The target was the SPOR domain-containing protein from Stenotrophomonas.

Target sequence: MKASTLPVEHSFPTGTHGTTLVLMVCAGWLWAGLYASPYSATPTELSAATGRTATVRGRQLRIGAGHYSLSQKSLQAARRWLDRQGVTVRDQTLKETA

Starting nanobody, numbered sequentially along the chain: QLQLQESGPGLVKPSETLSLTCTVSGGSITARFSFWGWIRQPPGKGLEWIGHILDGRSTRYNPSLENRVTISVDTSKNQFSLKLSSVTAADTAVYYCARIRFSRRSSYHRGQGTLVTVSS

Backbone model:
């Protein structure tokens, strides 16, 4: 069986004035690029996680060394998209804050 | 237009080091926002990202391989290379070099691949 997986990507508004996070999965890895707007030609931040793992803490999505703050809506959308790509999302948000 | 070409021995003995070179034309290996990497596909299996170098400077490796893998760059030749030490039959695969670039549009380019067989 030959498995040929082209990169797949999806864009998420971060919730901060036009700022956009682009996620890309290729060969079981995860890349992220942060853009100041949906029309920006170059990212302001880049990161890559080795393997198929991302971390969530509060509203922060962590991909490799990159830390990306997202609205709750965009974080939920990103989590659903990552799950469809087979990326393990570890939620390290505090268990309970009393 | 960007082209990537793998080169290196197609047969490697167990316990030795697999060594491949990717020659890049139609673009600079030091271009910003570029991940230059190595991918492999064992027979009948999916693609596995081995590791990459970002913008010619910062390397990251697949954790399952990181103790055996080195990716390096030769900017004067516009090339980057893979060394995978202590190979076994499990390392038999088609190896591809590739670029992922985040720019106006993100893009993906991959070489045509080279089969490396690990055998006595």
């Amino acid at each position: 069986m030959k498995a040929s997986t082209l990169p797949v990507e999806h864009s998420f508004p971060t919730g901060t004035h036009g700022t956009t996070l682009v996620l890309m999965v290729c060969a079981g890895w995860l890349w992220a690029g942060l853009y100041a707007s949906p029309y920006s030609a170059t990212p302001t931040e880049l990161s890559a996680a080795t393997g198929r793992t991302a971390t969530v803490r509060g509203r922060q999505l962590r991909i490799g060394a990159g830390h990306y703050s997202l609205s709750q809506k965009s974080l939920q959308a990103a989590r659903r998209w990552l799950d469809r790509q087979g990326v393990t999302v570890r939620d390290q948000t505090l268990k309970e804050t009393a | 237009q960007l082209q990537l070409q793998e080169s290196g021995p197609g047969l490697v003995k167990p316990s030795e080091t697999l060594s491949l070179t990717c020659t890049v034309s139609g673009g600079s290996i030091t271009a910003r926002f570029s991940f230059w990497g190595w991918i492999r596909q064992p027979p009948g299996k999916g693609l596995e990202w081995i590791g990459h170098i970002l913008d010619g400077r910062s390397t990251r490796y697949n954790p399952s391989l990181e103790n055996r893998v080195t990716i390096s760059v030769d900017t004067s030749k516009n090339q980057f290379s893979l060394k995978l030490s202590s190979v076994t039959a499990a390392d038999t695969a088609v190896y591809y070099c590739a670029r992922i670039r985040f720019s106006r549009r993100s893009s993906y380019h991959r070489g045509q691949g080279t089969l490396v067989t690990v055998s006595s």

All structures and effects on binding described here were computed, and none was tested by experiment.

## Step 1: F102→L

In the starting binder, F102 of CDR3 lay against target residues M24, W31, A32, G33, P43 and L46. With leucine in its place, the design ranked lower, and the starting sequence remained the parent. No reliable binding pose emerged. Leucine is hydrophobic too, but it probably could not cover this patch as a broad, flat ring did.

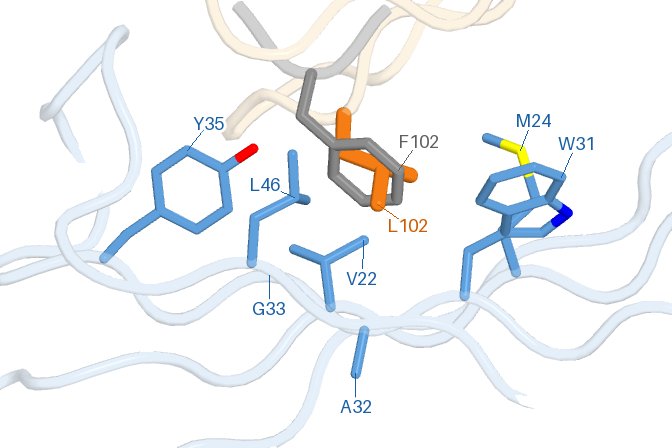
F102→L near target M24, W31, G33 and L46, with the old side chain in gray, the new one in orange and target residues in blue. These views use one predicted model apiece and draw its polar contacts as dashes; some don't hold up in repeat predictions, and the text doesn't count them.

## Step 2: F35→Y

The binder's F35, in CDR1, touched target W31, L46 and A48. Tyrosine here was predicted to boost binding, and this variant became the parent. The ring kept its contacts and a hydrogen bond formed to the backbone of target S47, while binder Y108 gained contact with target L6. The hydroxyl seemingly added a polar interaction at no cost in packing.

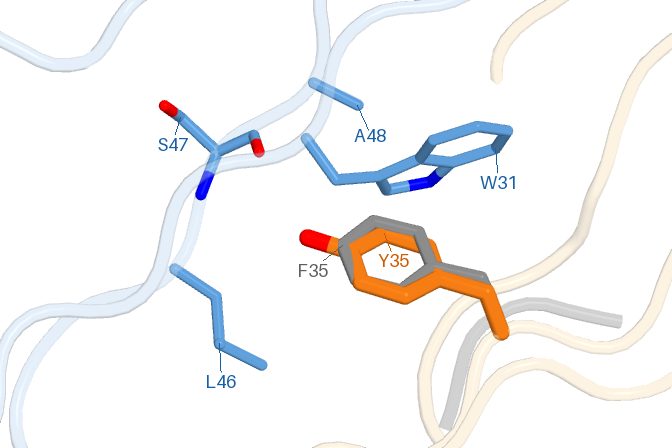
F35→Y beside target W31, L46, S47 and A48.

## Step 3: H52→K

Lysine replaced H52 of CDR2, which rested on target W29. The variant ranked far below the parent and was set aside. Its position on the target was uncertain, but a flexible, charged chain was plausibly a poor substitute for a compact ring against tryptophan.

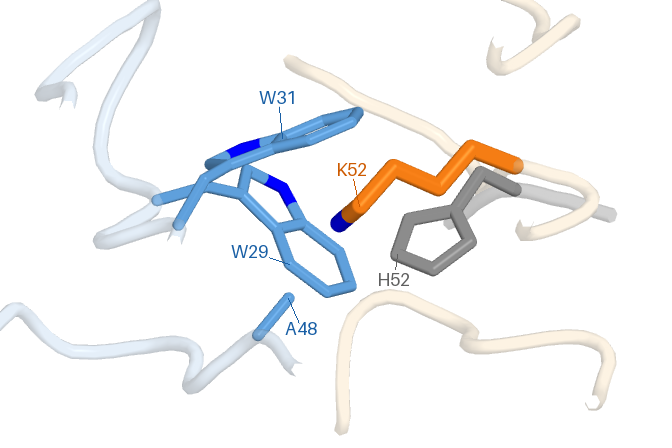
H52→K with target W29, W31 and A48.

## Step 4: Y35→N

Binder Y35, which contacted target W31, L46 and A48 and hydrogen-bonded to the S47 backbone, was changed to asparagine. The substitution was expected to reduce affinity sharply and was not kept. The complex could not be modeled with confidence. A short amide can form hydrogen bonds, but it presumably lacked the reach and nonpolar surface of the ring.

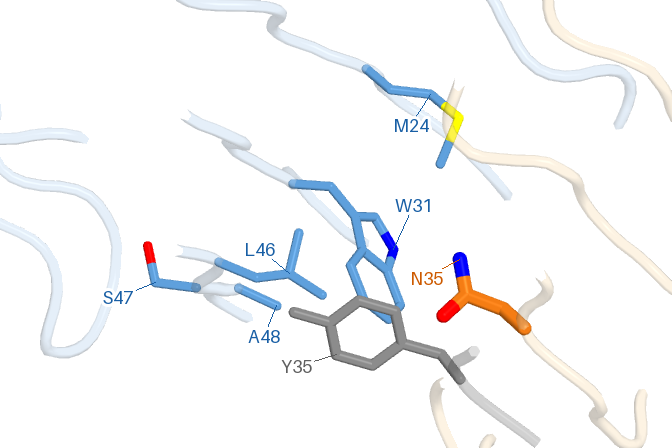
Y35→N among target M24, W31, L46, S47 and A48.

## Step 5: R60→N and S103→A

R60 in CDR2 leaned on target W29 and hydrogen-bonded to the backbone of A48, while S103 in CDR3 made a backbone hydrogen bond to the target's Y35. Changing them to asparagine and alanine, respectively, was predicted to be advantageous, and both substitutions were carried forward.

The new residues preserved those interactions. Elsewhere, binder H52 reached target W31, binder F102 lost contact with target V22, and framework W49 traded a hydrogen bond with target W29 for one to the backbone of target C26. Smaller side chains may have let the interface settle differently, although neither substitution could be credited alone.

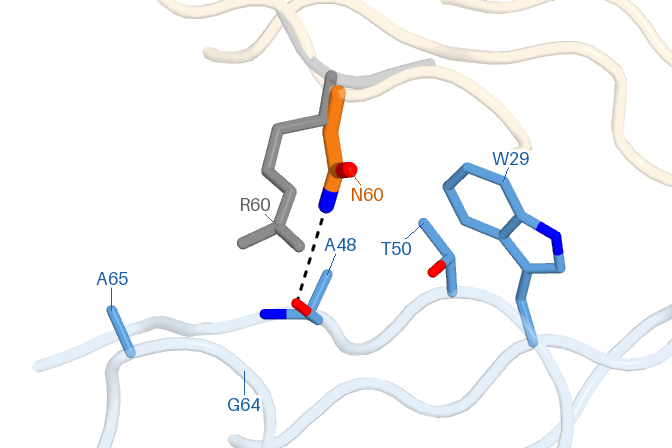
R60→N near target W29, A48 and T50.

## Step 6: F102→R

Arginine was placed at binder position 102, where phenylalanine met target M24, W31, G33, P43 and L46. This was predicted to destabilize the complex severely, so the parent stood. No dependable pose was found. The likely difficulty was burying a charge in a largely nonpolar site.

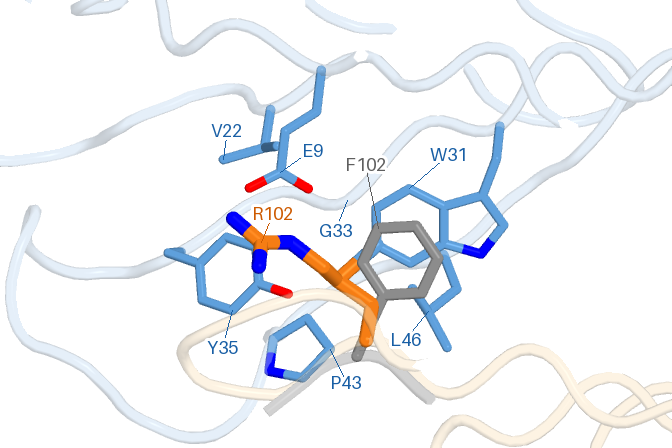
F102→R with target E9, W31, G33, P43 and L46.

## Step 7: Y35→K and N60→Y

In the parent, binder Y35 sat against target W31, L46 and A48, its bond to S47 no longer evident. Binder N60 touched target W29 and hydrogen-bonded to the A48 backbone. With lysine at 35 and tyrosine at 60, the design ranked far lower and was dropped. It had no well-defined binding mode. A charge among hydrophobic residues, a bulky ring at 60, or both could have been responsible.

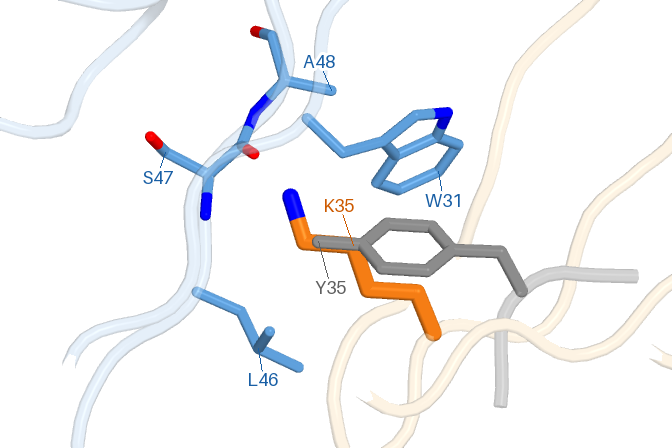
Y35→K beside target W31, L46, S47 and A48.

## Step 8: Y35→I

Isoleucine took the place of binder Y35 and its ring spanning target W31, L46 and A48. The change was predicted to diminish binding, and tyrosine stayed. Of those partners, I35 reached only W31. Binder L54 picked up target S47, but binder N60 lost its hydrogen bond to the A48 backbone. Hydrophobicity alone was apparently insufficient when the side chain could not bridge the target's strands.

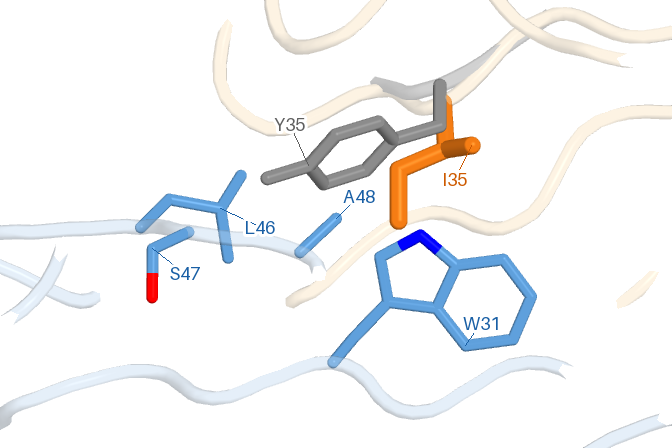
Y35→I facing target W31, L46, S47 and A48.

## Step 9: Y35→F and Y108→I

Binder Y35, in contact with target W31, L46 and A48, reverted to phenylalanine. At the same time, isoleucine replaced Y108 of CDR3, which covered target L6, P7 and C26. The pair ranked lower than the parent and was not adopted.

F35 held the same contacts, whereas I108 retained only P7. Binder F102 also lost target P43, and binder N60 gained target T50. The result agreed with the earlier preference for tyrosine at 35, but reduced packing at 108 may have contributed as well.

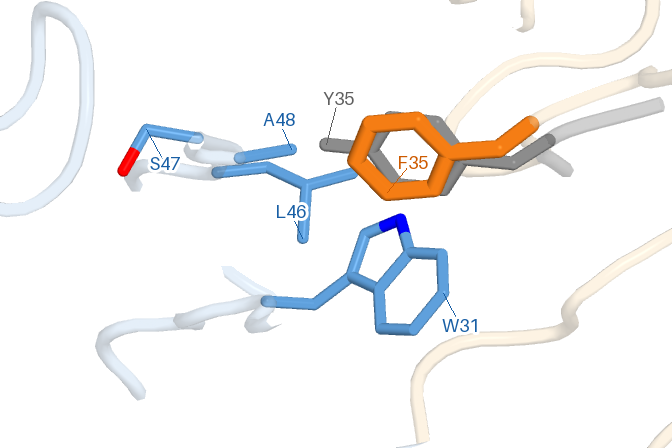
Y35→F with target W31, L46, S47 and A48.

## Step 10: S106→V

S106 in CDR3 only grazed target E9, M24 and Y35. Valine at this position was expected to enhance affinity, and the variant became the new parent. V106 settled against target M24, which binder F102 no longer touched. A small nonpolar side chain probably suited the methionine better than a loosely engaged hydroxyl had.

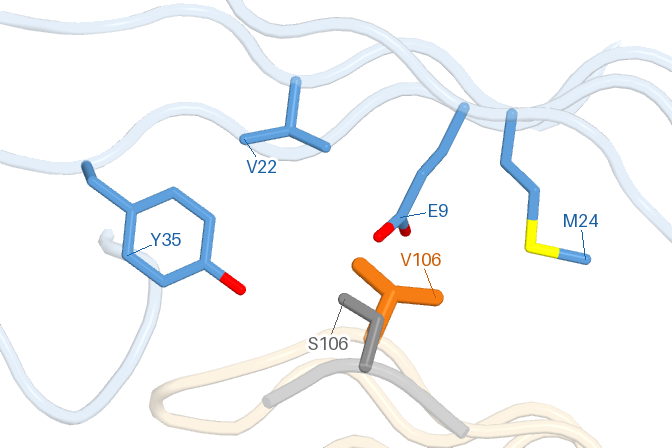
S106→V near target E9, V22, M24 and Y35.

## Step 11: F102→M

Binder F102, now lying on target W31, A32, G33, P43 and L46, was exchanged for methionine. The substitution was predicted to be highly damaging and was rejected.

M102 kept W31, A32 and L46 and made a backbone hydrogen bond to target Y35, but it missed G33 and P43. Binder A103 lost its own bond to that tyrosine, and the binder's Y35 parted from target L46. A new contact between binder V106 and target E9 did not compensate. The rigid ring may have both filled the site and held its neighbors in position.

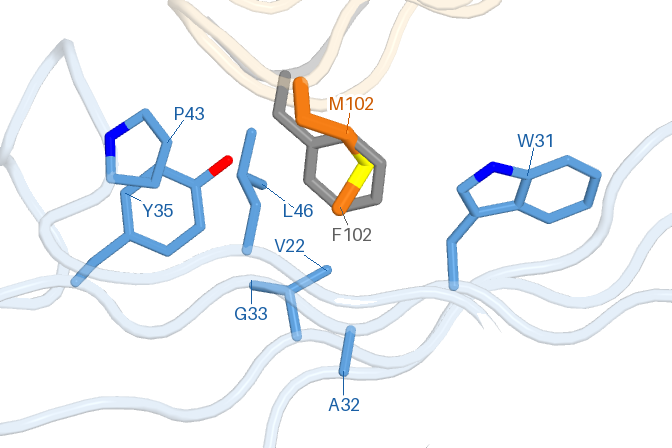
F102→M among target W31, A32, G33, Y35, P43 and L46.

## Step 12: F102→V

Valine was then tried in place of the same phenylalanine, against target W31, A32, G33, P43 and L46. A large drop in affinity was expected, and the parent was retained. The model gave no trustworthy placement, but a short, branched side chain would likely have left much of this surface uncovered.

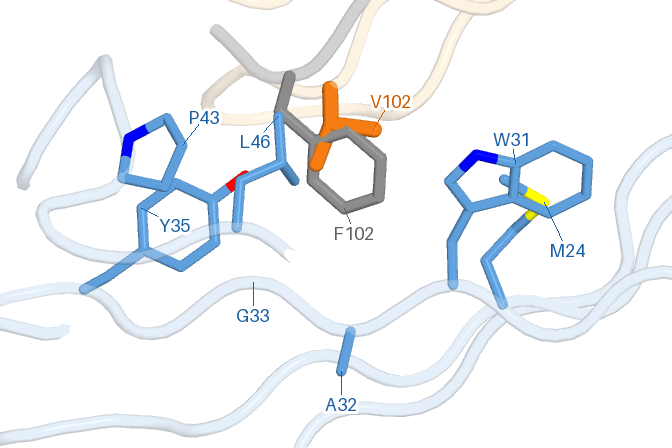
F102→V with target W31, A32, G33, P43 and L46.

## Step 13: A103→V

A103 of CDR3, whose backbone hydrogen-bonded to target Y35, became valine. This design ranked lower, so alanine was kept. V103 lacked the bond and merely brushed target A41. Binder Y35 also lost target L46, and binder N60 lost its bond to target A48. Branching close to the backbone may have shifted the loop and, with it, the seating of the binder.

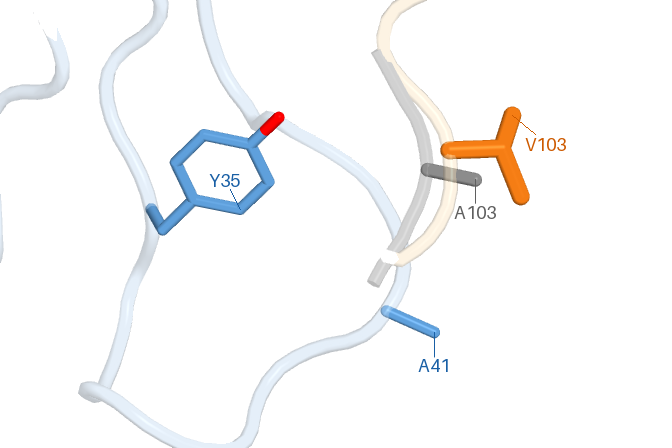
A103→V beside target Y35 and A41.

## Step 14: H52→W

Tryptophan replaced binder H52, which contacted target W29 and W31. It was predicted to destabilize the complex greatly and was not carried forward. W52 kept both partners and extended to target A48, but A48 lost its contact with binder Y35 and its hydrogen bond from binder N60. The larger ring appeared to gain its contact by displacing its neighbors.

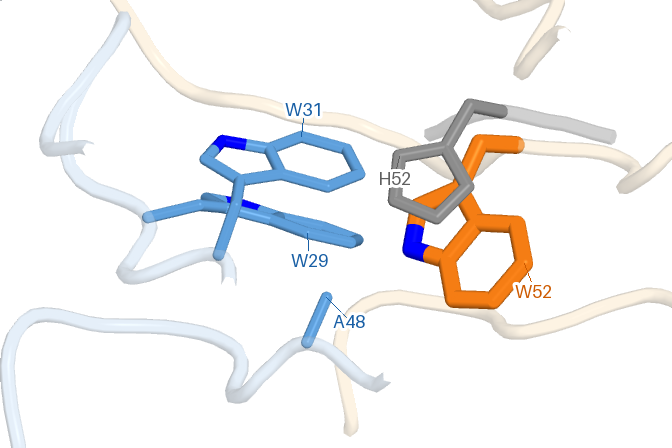
H52→W near target W29, W31 and A48.

## Step 15: H52→L

The same histidine, alongside target W29 and W31, was changed to leucine. The variant ranked far lower, leaving the parent in place. Without a credible pose, contacts could not explain the result. Taken with lysine and tryptophan, it suggested a need for histidine's small, flat, polar ring.

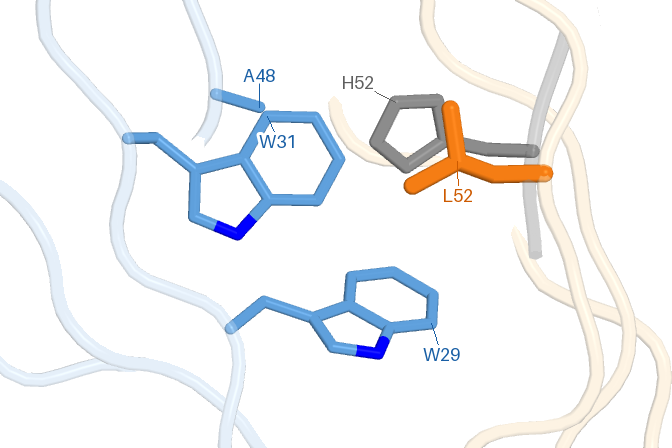
H52→L with target W29, W31 and A48.

## Step 16: Y35→N

Asparagine again replaced binder Y35 over target W31, L46 and A48, this time in a parent carrying N60, A103 and V106. It was predicted to diminish binding greatly and was discarded. N35 made only glancing contact with W31 and L46, and binder N60 lost its bond to A48. Binder I100 and F102 gained target C26 and M24, respectively, but these contacts apparently could not make up for the missing ring.

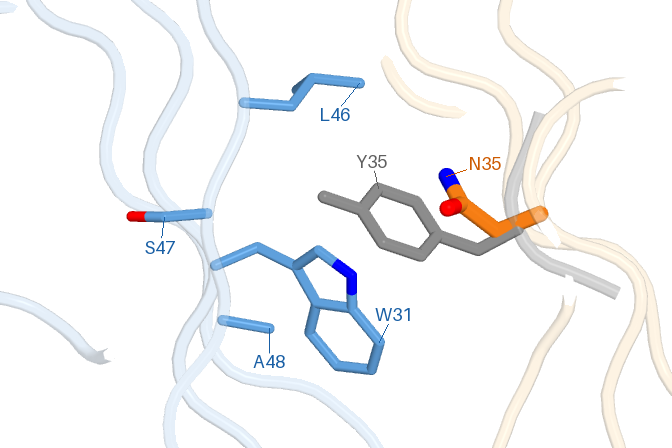
Y35→N beside target W31, L46, S47 and A48.

## The resulting design

The best design was that of step 10, combining F35→Y, R60→N, S103→A and S106→V. It ranked far higher than the start, and its interface was predicted with confidence.

Final sequence: QLQLQESGPGLVKPSETLSLTCTVSGGSITARFSYWGWIRQPPGKGLEWIGHILDGRSTNYNPSLENRVTISVDTSKNQFSLKLSSVTAADTAVYYCARIRFARRVSYHRGQGTLVTVSS

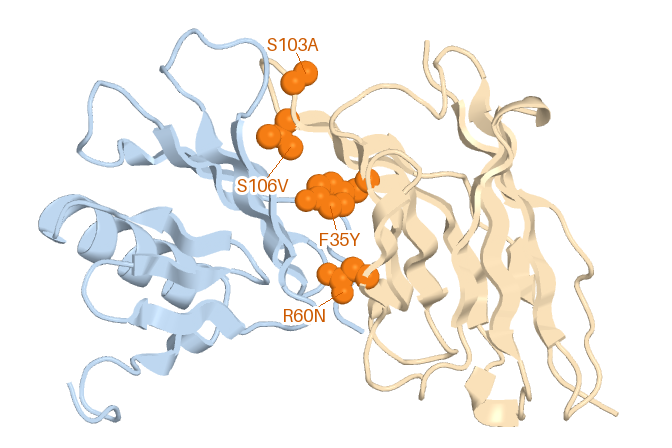
The whole final complex, with the target in pale blue, the binder in pale orange and the side chains that differ from the start as orange spheres.

## What the target wanted

The predictions favored rings of the right size around target W31. On the binder, these were phenylalanine at 102, extending to target G33 and P43; tyrosine at 35, bridging to target L46 and A48; and histidine at 52, also meeting target W29. Binder F33, W49, I100 and Y108 added packing, and binder R104 hydrogen-bonded to the backbone of target Y39 and A41, though none of these was varied alone.

Around this core, modest side chains were preferred. Valine suited position 106, next to target M24. Asparagine at 60 and alanine at 103 were favored as a pair, preserving hydrogen bonds to target A48 and Y35. The predictions argued against aliphatic or charged replacements for the central rings, a short amide at 35, a larger ring at 52 and a branched side chain at 103.